The target was a DUF1311 domain-containing protein from an unclassified Acidovorax.

Target sequence: MSVVDSWRIWMAILLVLAGGGAVAATRCDKIERVDALNECLGDEFGMADKALNSAYAELRRKLTPERQEVLKKAETSWIALRDNDCDFEASAAAGGTAYQSLYLSCQIHTTKRRIRLLQDWRKRSL

Starting minibinder: QDFLEELLGKSFEKLYERYGKEMKAFAKKNPGSPEYLPEAASMVRNFIKQIKRYMEYAELLSQ

Predicted complex (target, then binder):
Amino acid sequence: MSVVDSWRIWMAILLVLAGGGAVAATRCDKIERVDALNECLGDEFGMADKALNSAYAELRRKLTPERQEVLKKAETSWIALRDNDCDFEASAAAGGTAYQSLYLSCQIHTTKRRIRLLQDWRKRSL
Amino acid sequence: QDFLEELLGKSFEKLYERYGKEMKAFAKKNPGSPEYLPEAASMVRNFIKQIKRYMEYAELLSQ
Repeated sequence: MSVVDSWRIWMAILLVLAGGGAVAATRCDKIERVDALNECLGDEFGMADKALNSAYAELRRKLTPERQEVLKKAETSWIALRDNDCDFEASAAAGGTAYQSLYLSCQIHTTKRRIRLLQDWRKRSL
Repeated sequence: QDFLEELLGKSFEKLYERYGKEMKAFAKKNPGSPEYLPEAASMVRNFIKQIKRYMEYAELLSQ
């Protein structure tokens, strides 16, 4: 399946899950081969991470310089927390084939929650 | 300022430690030439993606 086909599948999944739960499946859920699964999840995290950085930048532009510094510290600390928490969650499978998929899945879900928080802050016209 | 750079630097170190630990465990389970297995290539590519994300964070948060 090509990268272009993956984007179309992504859009279809998002539309189906628009009214569903926030812990919704990724497009990677049906992949059984560990290397293909981890590659797919790595790409999913990459997309979520780009959206995170965009949400951060959009919020930052609405803030005073003093509040930009407060946000920068919060975001820097949050990045460290996310990755440490996800390491803890995945550590149950340390050294096993499931470690990377658990780590990446945790990063994806946690990052999507952070995006919503940043967007909510932006809407409140801080 | 120095606090934020130090925190990101520690995050880079933890990323490197996690990757090294997982590659070592993978090699232990796959004796012989594990570097030629598709899983090894996938692990390396994902490690590079994670480094790239942290470099982007450093650039974004330095503005």

All structures and outcomes here were predicted by a computer model, and none was checked at the bench.

The first variant put glutamine in place of Arg18 and tyrosine in place of Gln63. Arg18, on the binder's first helix, had rested against target Asp87 and hydrogen-bonded to Tyr103, while the terminal Gln63 had made a backbone hydrogen bond with target Arg60. With these edits, recognition of the target was predicted to deteriorate sharply. The binder could no longer be placed reliably. Losing the positive charge beside Asp87 was a plausible cause, though the two edits weren't separated.

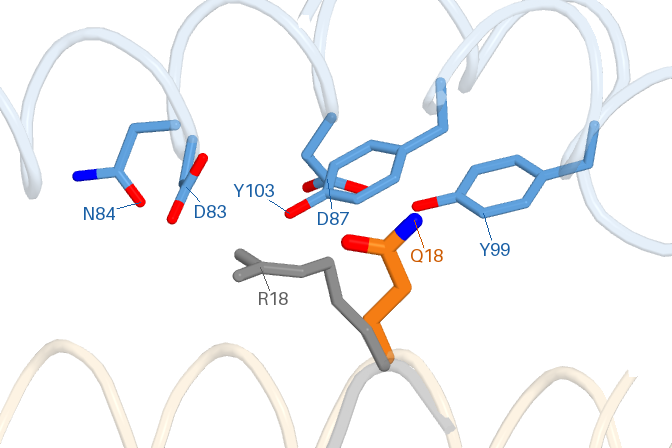
Glutamine (orange) in place of binder Arg18 (gray), with target residues in blue, including Asn84, Asp87 and Tyr103. Here and below, any dashes link polar atoms that lie close in one sampled model; the description keeps to bonds found in a majority of the models.

Next came aspartate in place of Glu35, a second-helix residue with no lasting target contact. The model's verdict was improved binding, making this the best design so far. The new aspartate only grazed target Arg33, but binder Glu39 settled against target Val34, and binder Tyr54 against target Ile79. Since the charge was unchanged, the benefit may have come from how the helix sat.

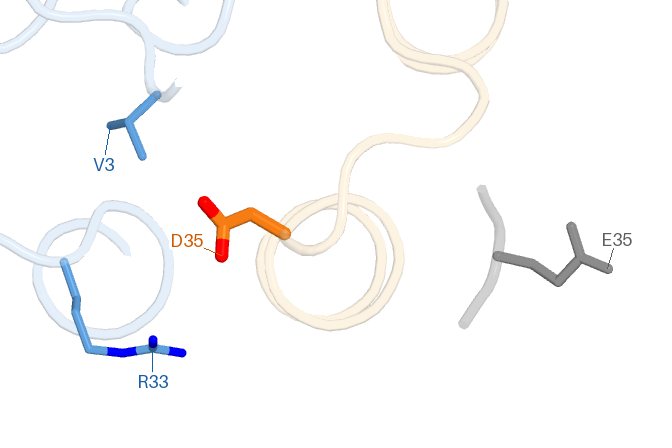
Aspartate in place of binder Glu35, with target Val3 and Arg33.

On that design, glutamine went in place of both Glu22 and Ser42. Glu22 had touched target Ala94 and Tyr99 and hydrogen-bonded to the Gly95 backbone, while Ser42 had sat against target Asp35. Compared with the best design so far, the pair was predicted to reduce affinity greatly. No dependable complex emerged, and this variant alone couldn't assign the blame.

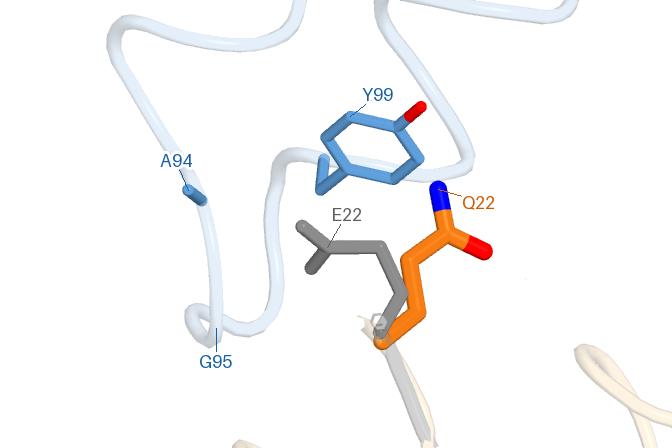
Glutamine in place of binder Glu22, with target Ala94, Gly95 and Tyr99.

Another pair put alanine in place of Phe26, which had no consistent target contact, and asparagine in place of Ser42, the neighbor of target Asp35. Once both were made, predicted recognition fell steeply. Ala26 stayed off the target, Asn42 only brushed target Asp35, Asn38 and Glu39, and binder Arg18 lost its salt bridge to target Asp87. Crowding at position 42 or lost support within the binder could have been responsible.

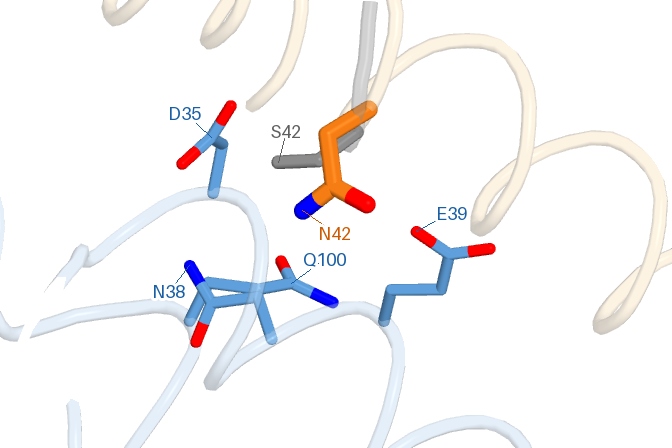
Asparagine in place of binder Ser42, with target Asp35, Asn38, Glu39 and Gln100.

Isoleucine was then tried in place of Leu61, which had nestled among target Tyr56, Lys72, Glu75 and Thr76 near the end of the second helix. The model reported impaired binding. Ile61 kept Lys72 and Thr76 but let go of Tyr56 and Glu75, and binder Tyr54 slipped off target Ile79. Isoleucine branches closer to the backbone, which apparently fitted less well in this version of the binder.

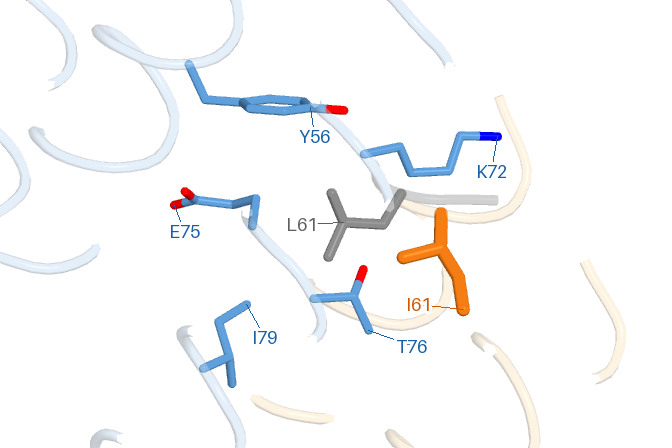
Isoleucine in place of binder Leu61, with target Tyr56, Lys72, Glu75 and Thr76.

The following variant had proline in place of Tyr54, which had lain on target Ile79 and hydrogen-bonded to Asp83. Against the best design so far, it was predicted to cut affinity severely. No reliable docking was found. Proline offers neither the aromatic ring nor the hydroxyl, and it probably distorted the second helix too.

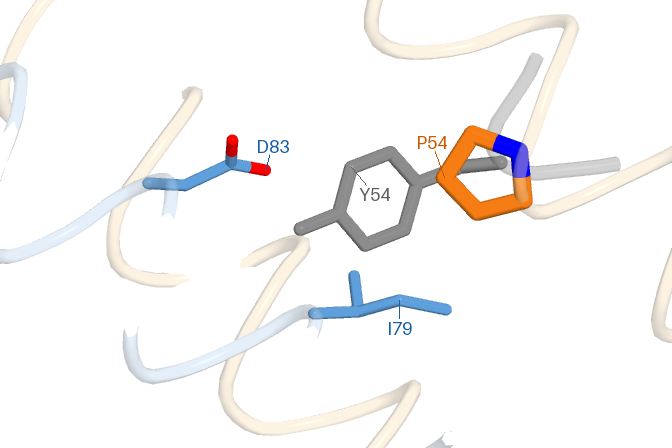
Proline in place of binder Tyr54, with target Ile79 and Asp83.

Glutamine in place of Ser42, beside target Asp35, was then tested alone. With just that edit, recognition was expected to deteriorate badly. The binder had no convincing placement, so this edit was enough to account for the double-glutamine result. Together with the asparagine variant, it suggested that this spot had room only for a small side chain.

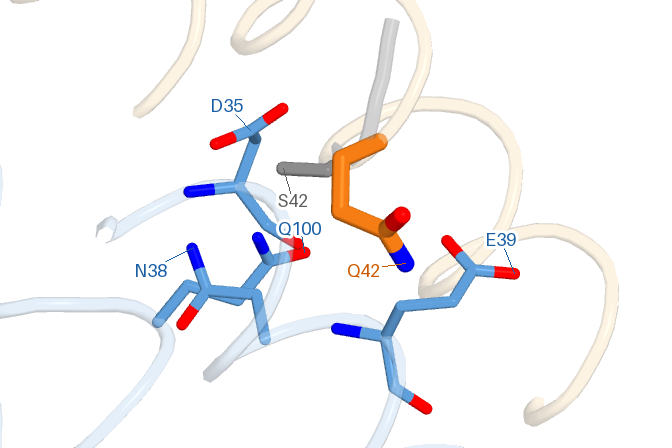
Glutamine in place of binder Ser42, with target Asp35, Asn38, Glu39 and Gln100.

Then came phenylalanine in place of Lys49, which had formed salt bridges from the middle of the second helix to target Glu39 and Asp43. The model returned heavily impaired binding. The ring merely skimmed target Gly42, and binder Arg45, Asn46 and Gln50 also lost contacts. A neutral, greasy ring presumably couldn't stand in for a positive charge facing two carboxylates.

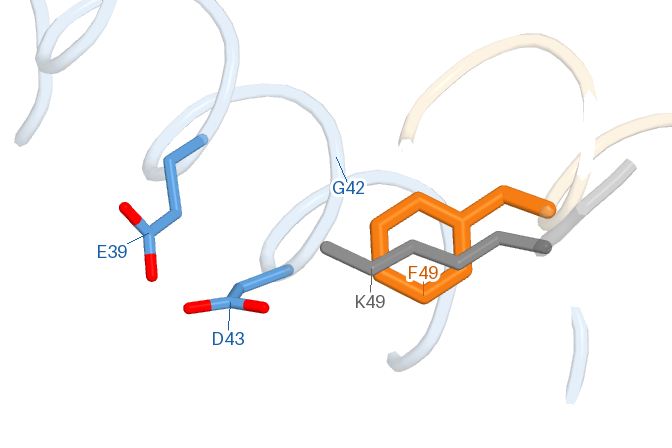
Phenylalanine in place of binder Lys49, with target Glu39, Gly42 and Asp43.

Phenylalanine in place of Arg53 arrived with histidine in place of Leu60. Arg53 had touched target Phe45 and Asp49 and hydrogen-bonded to the Gly42 backbone, while Leu60 had leaned on target Asn53 and Tyr56. Relative to the best design so far, predicted affinity was reduced. Phe53 lay against target Phe45, Gly46 and Asp49 without the hydrogen bond, and His60 kept only Asn53. Either the missing charge near Asp49 or the lost packing on Tyr56 could have mattered.

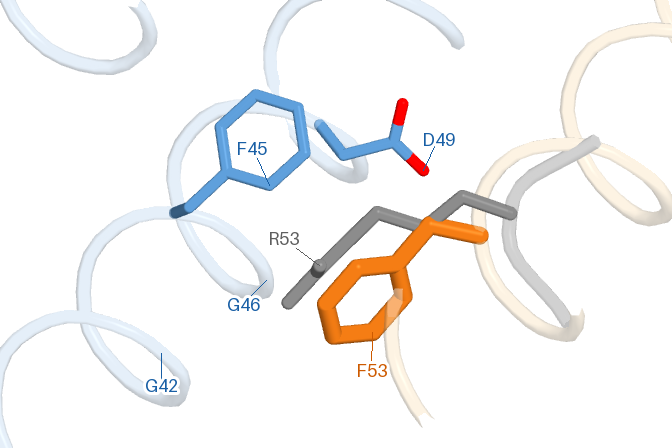
Phenylalanine in place of binder Arg53, with target Gly42, Phe45, Gly46 and Asp49.

Leucine went in place of Arg18, which by then had a salt bridge to target Asp87 and hydrogen bonds to Asn84 and Tyr103. With this edit, modelled recognition deteriorated drastically. No trustworthy complex remained. Like the earlier glutamine, leucine lacked arginine's charge and reach, which this polar patch seemed to need.

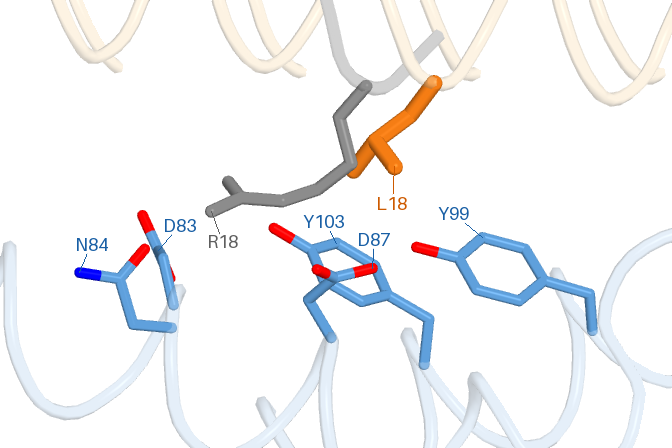
Leucine in place of binder Arg18, with target Asn84, Asp87 and Tyr103.

The next edit was threonine in place of the binder's Glu39, which had rested on target Val34. The model's output was strongly impaired binding. It couldn't settle on a bound arrangement, and that modest contact hardly explained so large a loss. Threonine's shorter reach and weaker taste for helices may have contributed.

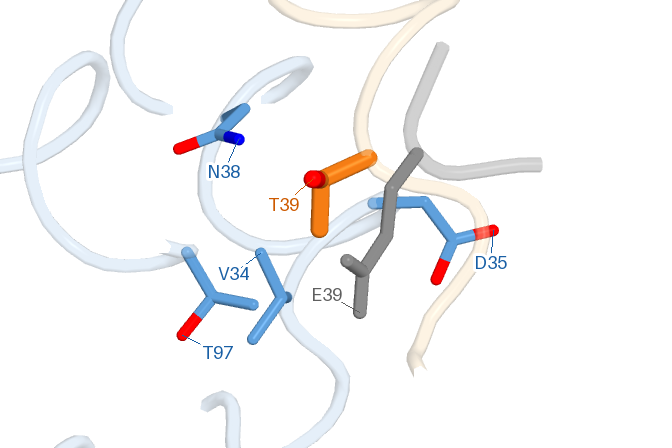
Threonine in place of binder Glu39, with target Val34, Asp35, Asn38 and Thr97.

Histidine was tried in place of Tyr54, the residue spanning target Ile79 and Asp83. Compared with the best design so far, it was predicted to lower affinity a great deal. The binder again lacked a reliable position. Histidine doesn't break helices as proline does, so tyrosine's larger ring and well-placed hydroxyl probably mattered in themselves.

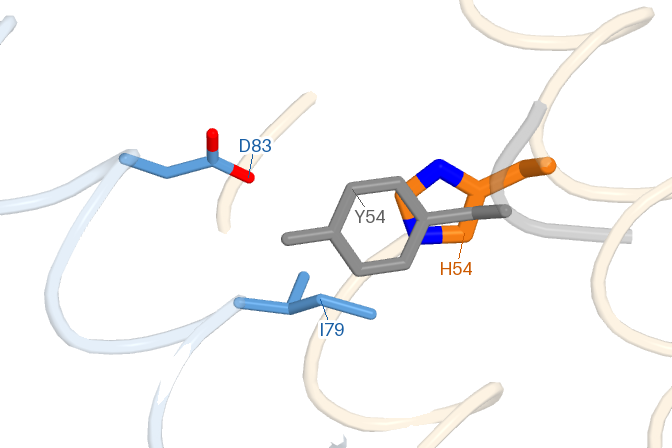
Histidine in place of binder Tyr54, with target Ile79 and Asp83.

One helical turn along, threonine went in place of Tyr57, which had hydrogen-bonded to target Asp49 and Arg82 and pressed against Ile79. With that edit, recognition was predicted to continue about unaltered, and the variant wasn't kept. Thr57 hydrogen-bonded to target Asn53 instead, and binder Lys49 picked up target Gly42 and the Glu39 backbone. These gains may have offset the contacts lost here and elsewhere.

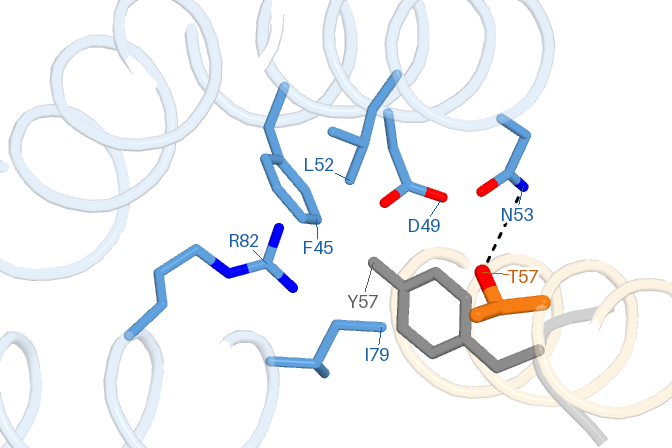
Threonine in place of binder Tyr57, with target Asp49, Asn53, Ile79 and Arg82.

Isoleucine in place of Leu7 was combined with glycine in place of Met43. Leu7 had covered target Thr76, Ser77 and Ala80, whereas Met43 had scarcely reached target Gln100. The model indicated severely impaired binding. It gave no credible complex to inspect. A flexible glycine within the second helix was a reasonable suspect, but neither edit was tested alone.

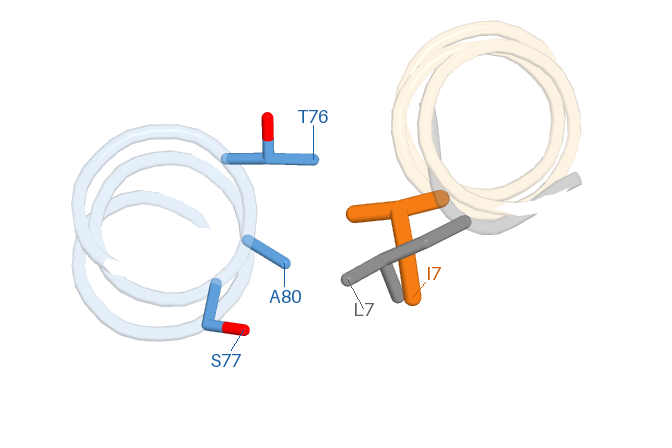
Isoleucine in place of binder Leu7, with target Thr76, Ser77 and Ala80.

The first helix then received glycine in place of Leu4 and glutamine in place of Glu22. Leu4 had lain against target Lys72, Lys73 and Thr76, and Glu22 had met target Ala94, Gly95 and Tyr99. The pair was predicted to enhance affinity over the best design so far, and both edits were carried forward. Gly4 hardly reached Thr76, but binder Asp2 gained a salt bridge to target Lys72. Gln22 stayed on Tyr99 and hydrogen-bonded to the target's Gly96 backbone. A more flexible N-terminus or a neutral amide against that loop might have helped.

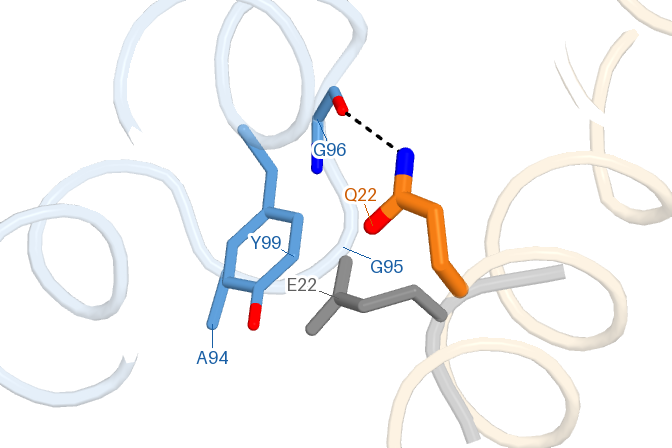
Glutamine in place of binder Glu22, with target Ala94, Gly95, Gly96 and Tyr99.

Glutamine followed in place of Leu7, which now touched target Ser77 and Ala80. With this edit, recognition was predicted to improve, giving a new best design so far. Gln7 lay against target Thr76 and Ala80, and binder Phe3 came to rest on target Lys73. Glutamine may have suited this partly polar surface while still offering some carbon chain for packing.

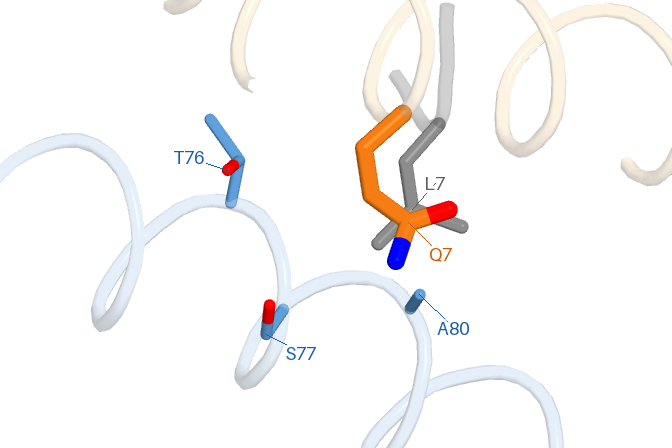
Glutamine in place of binder Leu7, with target Thr76, Ser77 and Ala80.

Threonine in place of Tyr57 and isoleucine in place of Leu61 then returned together. Tyr57 had engaged target Asp49, Asn53, Ile79 and Arg82, and Leu61 had touched target Tyr56, Lys72 and Thr76. The model's answer was improved binding, and both were kept. Thr57 again hydrogen-bonded to Asn53, but this time Ile61 held Tyr56 along with Lys72. Binder Leu8 reached target Ile79, binder Arg53 formed a salt bridge with target Asp49, and binder Glu56 no longer sat near that like charge. Removing the bulky tyrosine may have allowed better charge pairing. Singly, these edits had been neutral and harmful, respectively, so either their combination or the intervening first-helix edits presumably changed their effect.

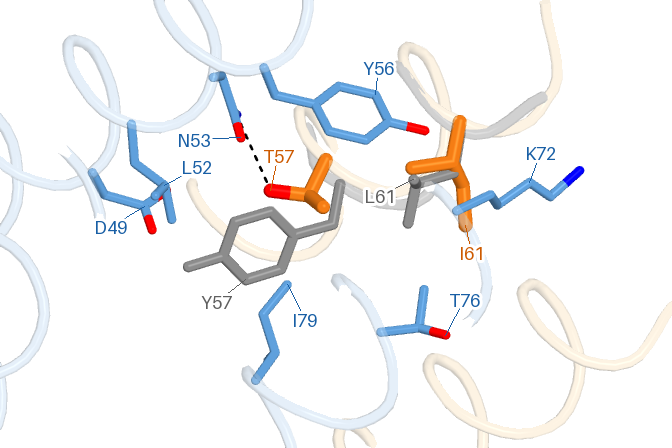
Threonine in place of binder Tyr57 and isoleucine in place of Leu61, with target Asp49, Asn53, Tyr56 and Lys72.

Glutamate was put in place of Lys24, a first-helix residue with no regular target contact. Compared with the best design so far, it was predicted to roughly preserve affinity, and it wasn't adopted. Glu24 also stayed off the interface, which likely explained why reversing the charge mattered so little.

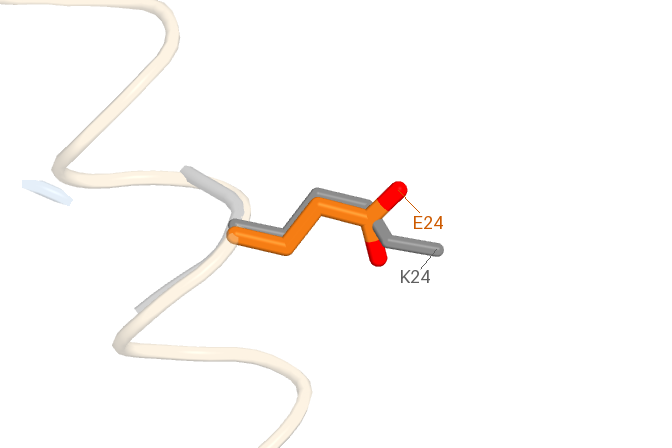
Glutamate in place of binder Lys24, with no target residue near enough to show.

Glutamate also went in place of both Phe3, which had leaned on target Lys73, and Ser33, a binder loop residue without a stable target contact. With both edits, predicted recognition deteriorated sharply. The model found no secure placement. Losing the ring's packing along the lysine may have outweighed any charge attraction, though the loop edit couldn't be ruled out.

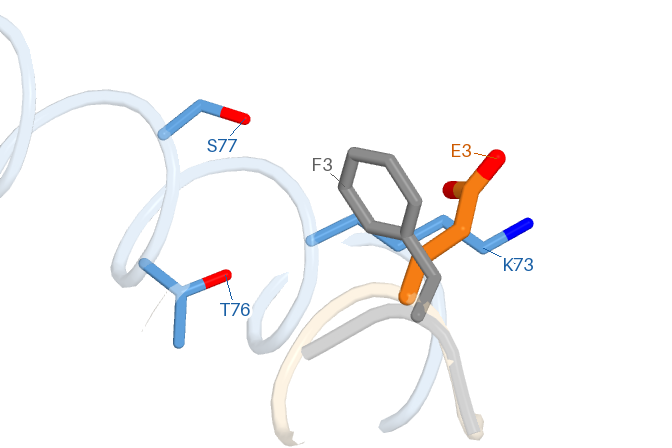
Glutamate in place of binder Phe3, with target Lys73, Thr76 and Ser77.

The best design overall, predicted to bind far better than the start, carried glycine in place of Leu4, glutamine in place of Leu7 and Glu22, aspartate in place of Glu35, threonine in place of Tyr57 and isoleucine in place of Leu61.

Final sequence: QDFGEEQLGKSFEKLYERYGKQMKAFAKKNPGSPDYLPEAASMVRNFIKQIKRYMETAELISQ

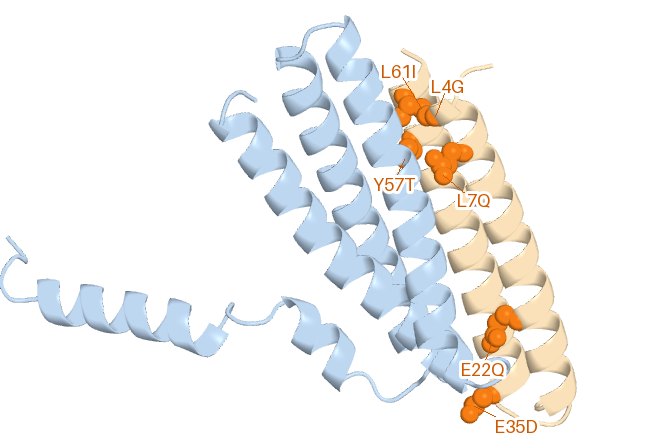
The final complex, with the target pale blue, the binder pale orange and side chains that differ from the start as orange spheres.

For this target, the predictions favored long, positive binder side chains facing its acidic residues: Arg18 at target Asp87 and Lys49 at target Glu39 and Asp43, with less direct evidence for Arg53 at target Asp49. They also favored a small serine at binder position 42, glutamate at 39 against target Val34, and tyrosine at 54 spanning target Ile79 and Asp83. Toward the edges, the preferred binder had aliphatic residues at 60 and 61 against target Tyr56, phenylalanine at 3, and neutral polar residues at 7, 22 and 57, although several of these were judged only in pairs and the choice at 61 depended on context.

The predictions argued against removing the binder's charges at 18 and 49, enlarging residue 42, putting threonine at 39, or trading Tyr54 for a smaller ring. Variants with proline or glycine within the second helix also fared badly, so the safer course was to keep that helix and its central contacts intact.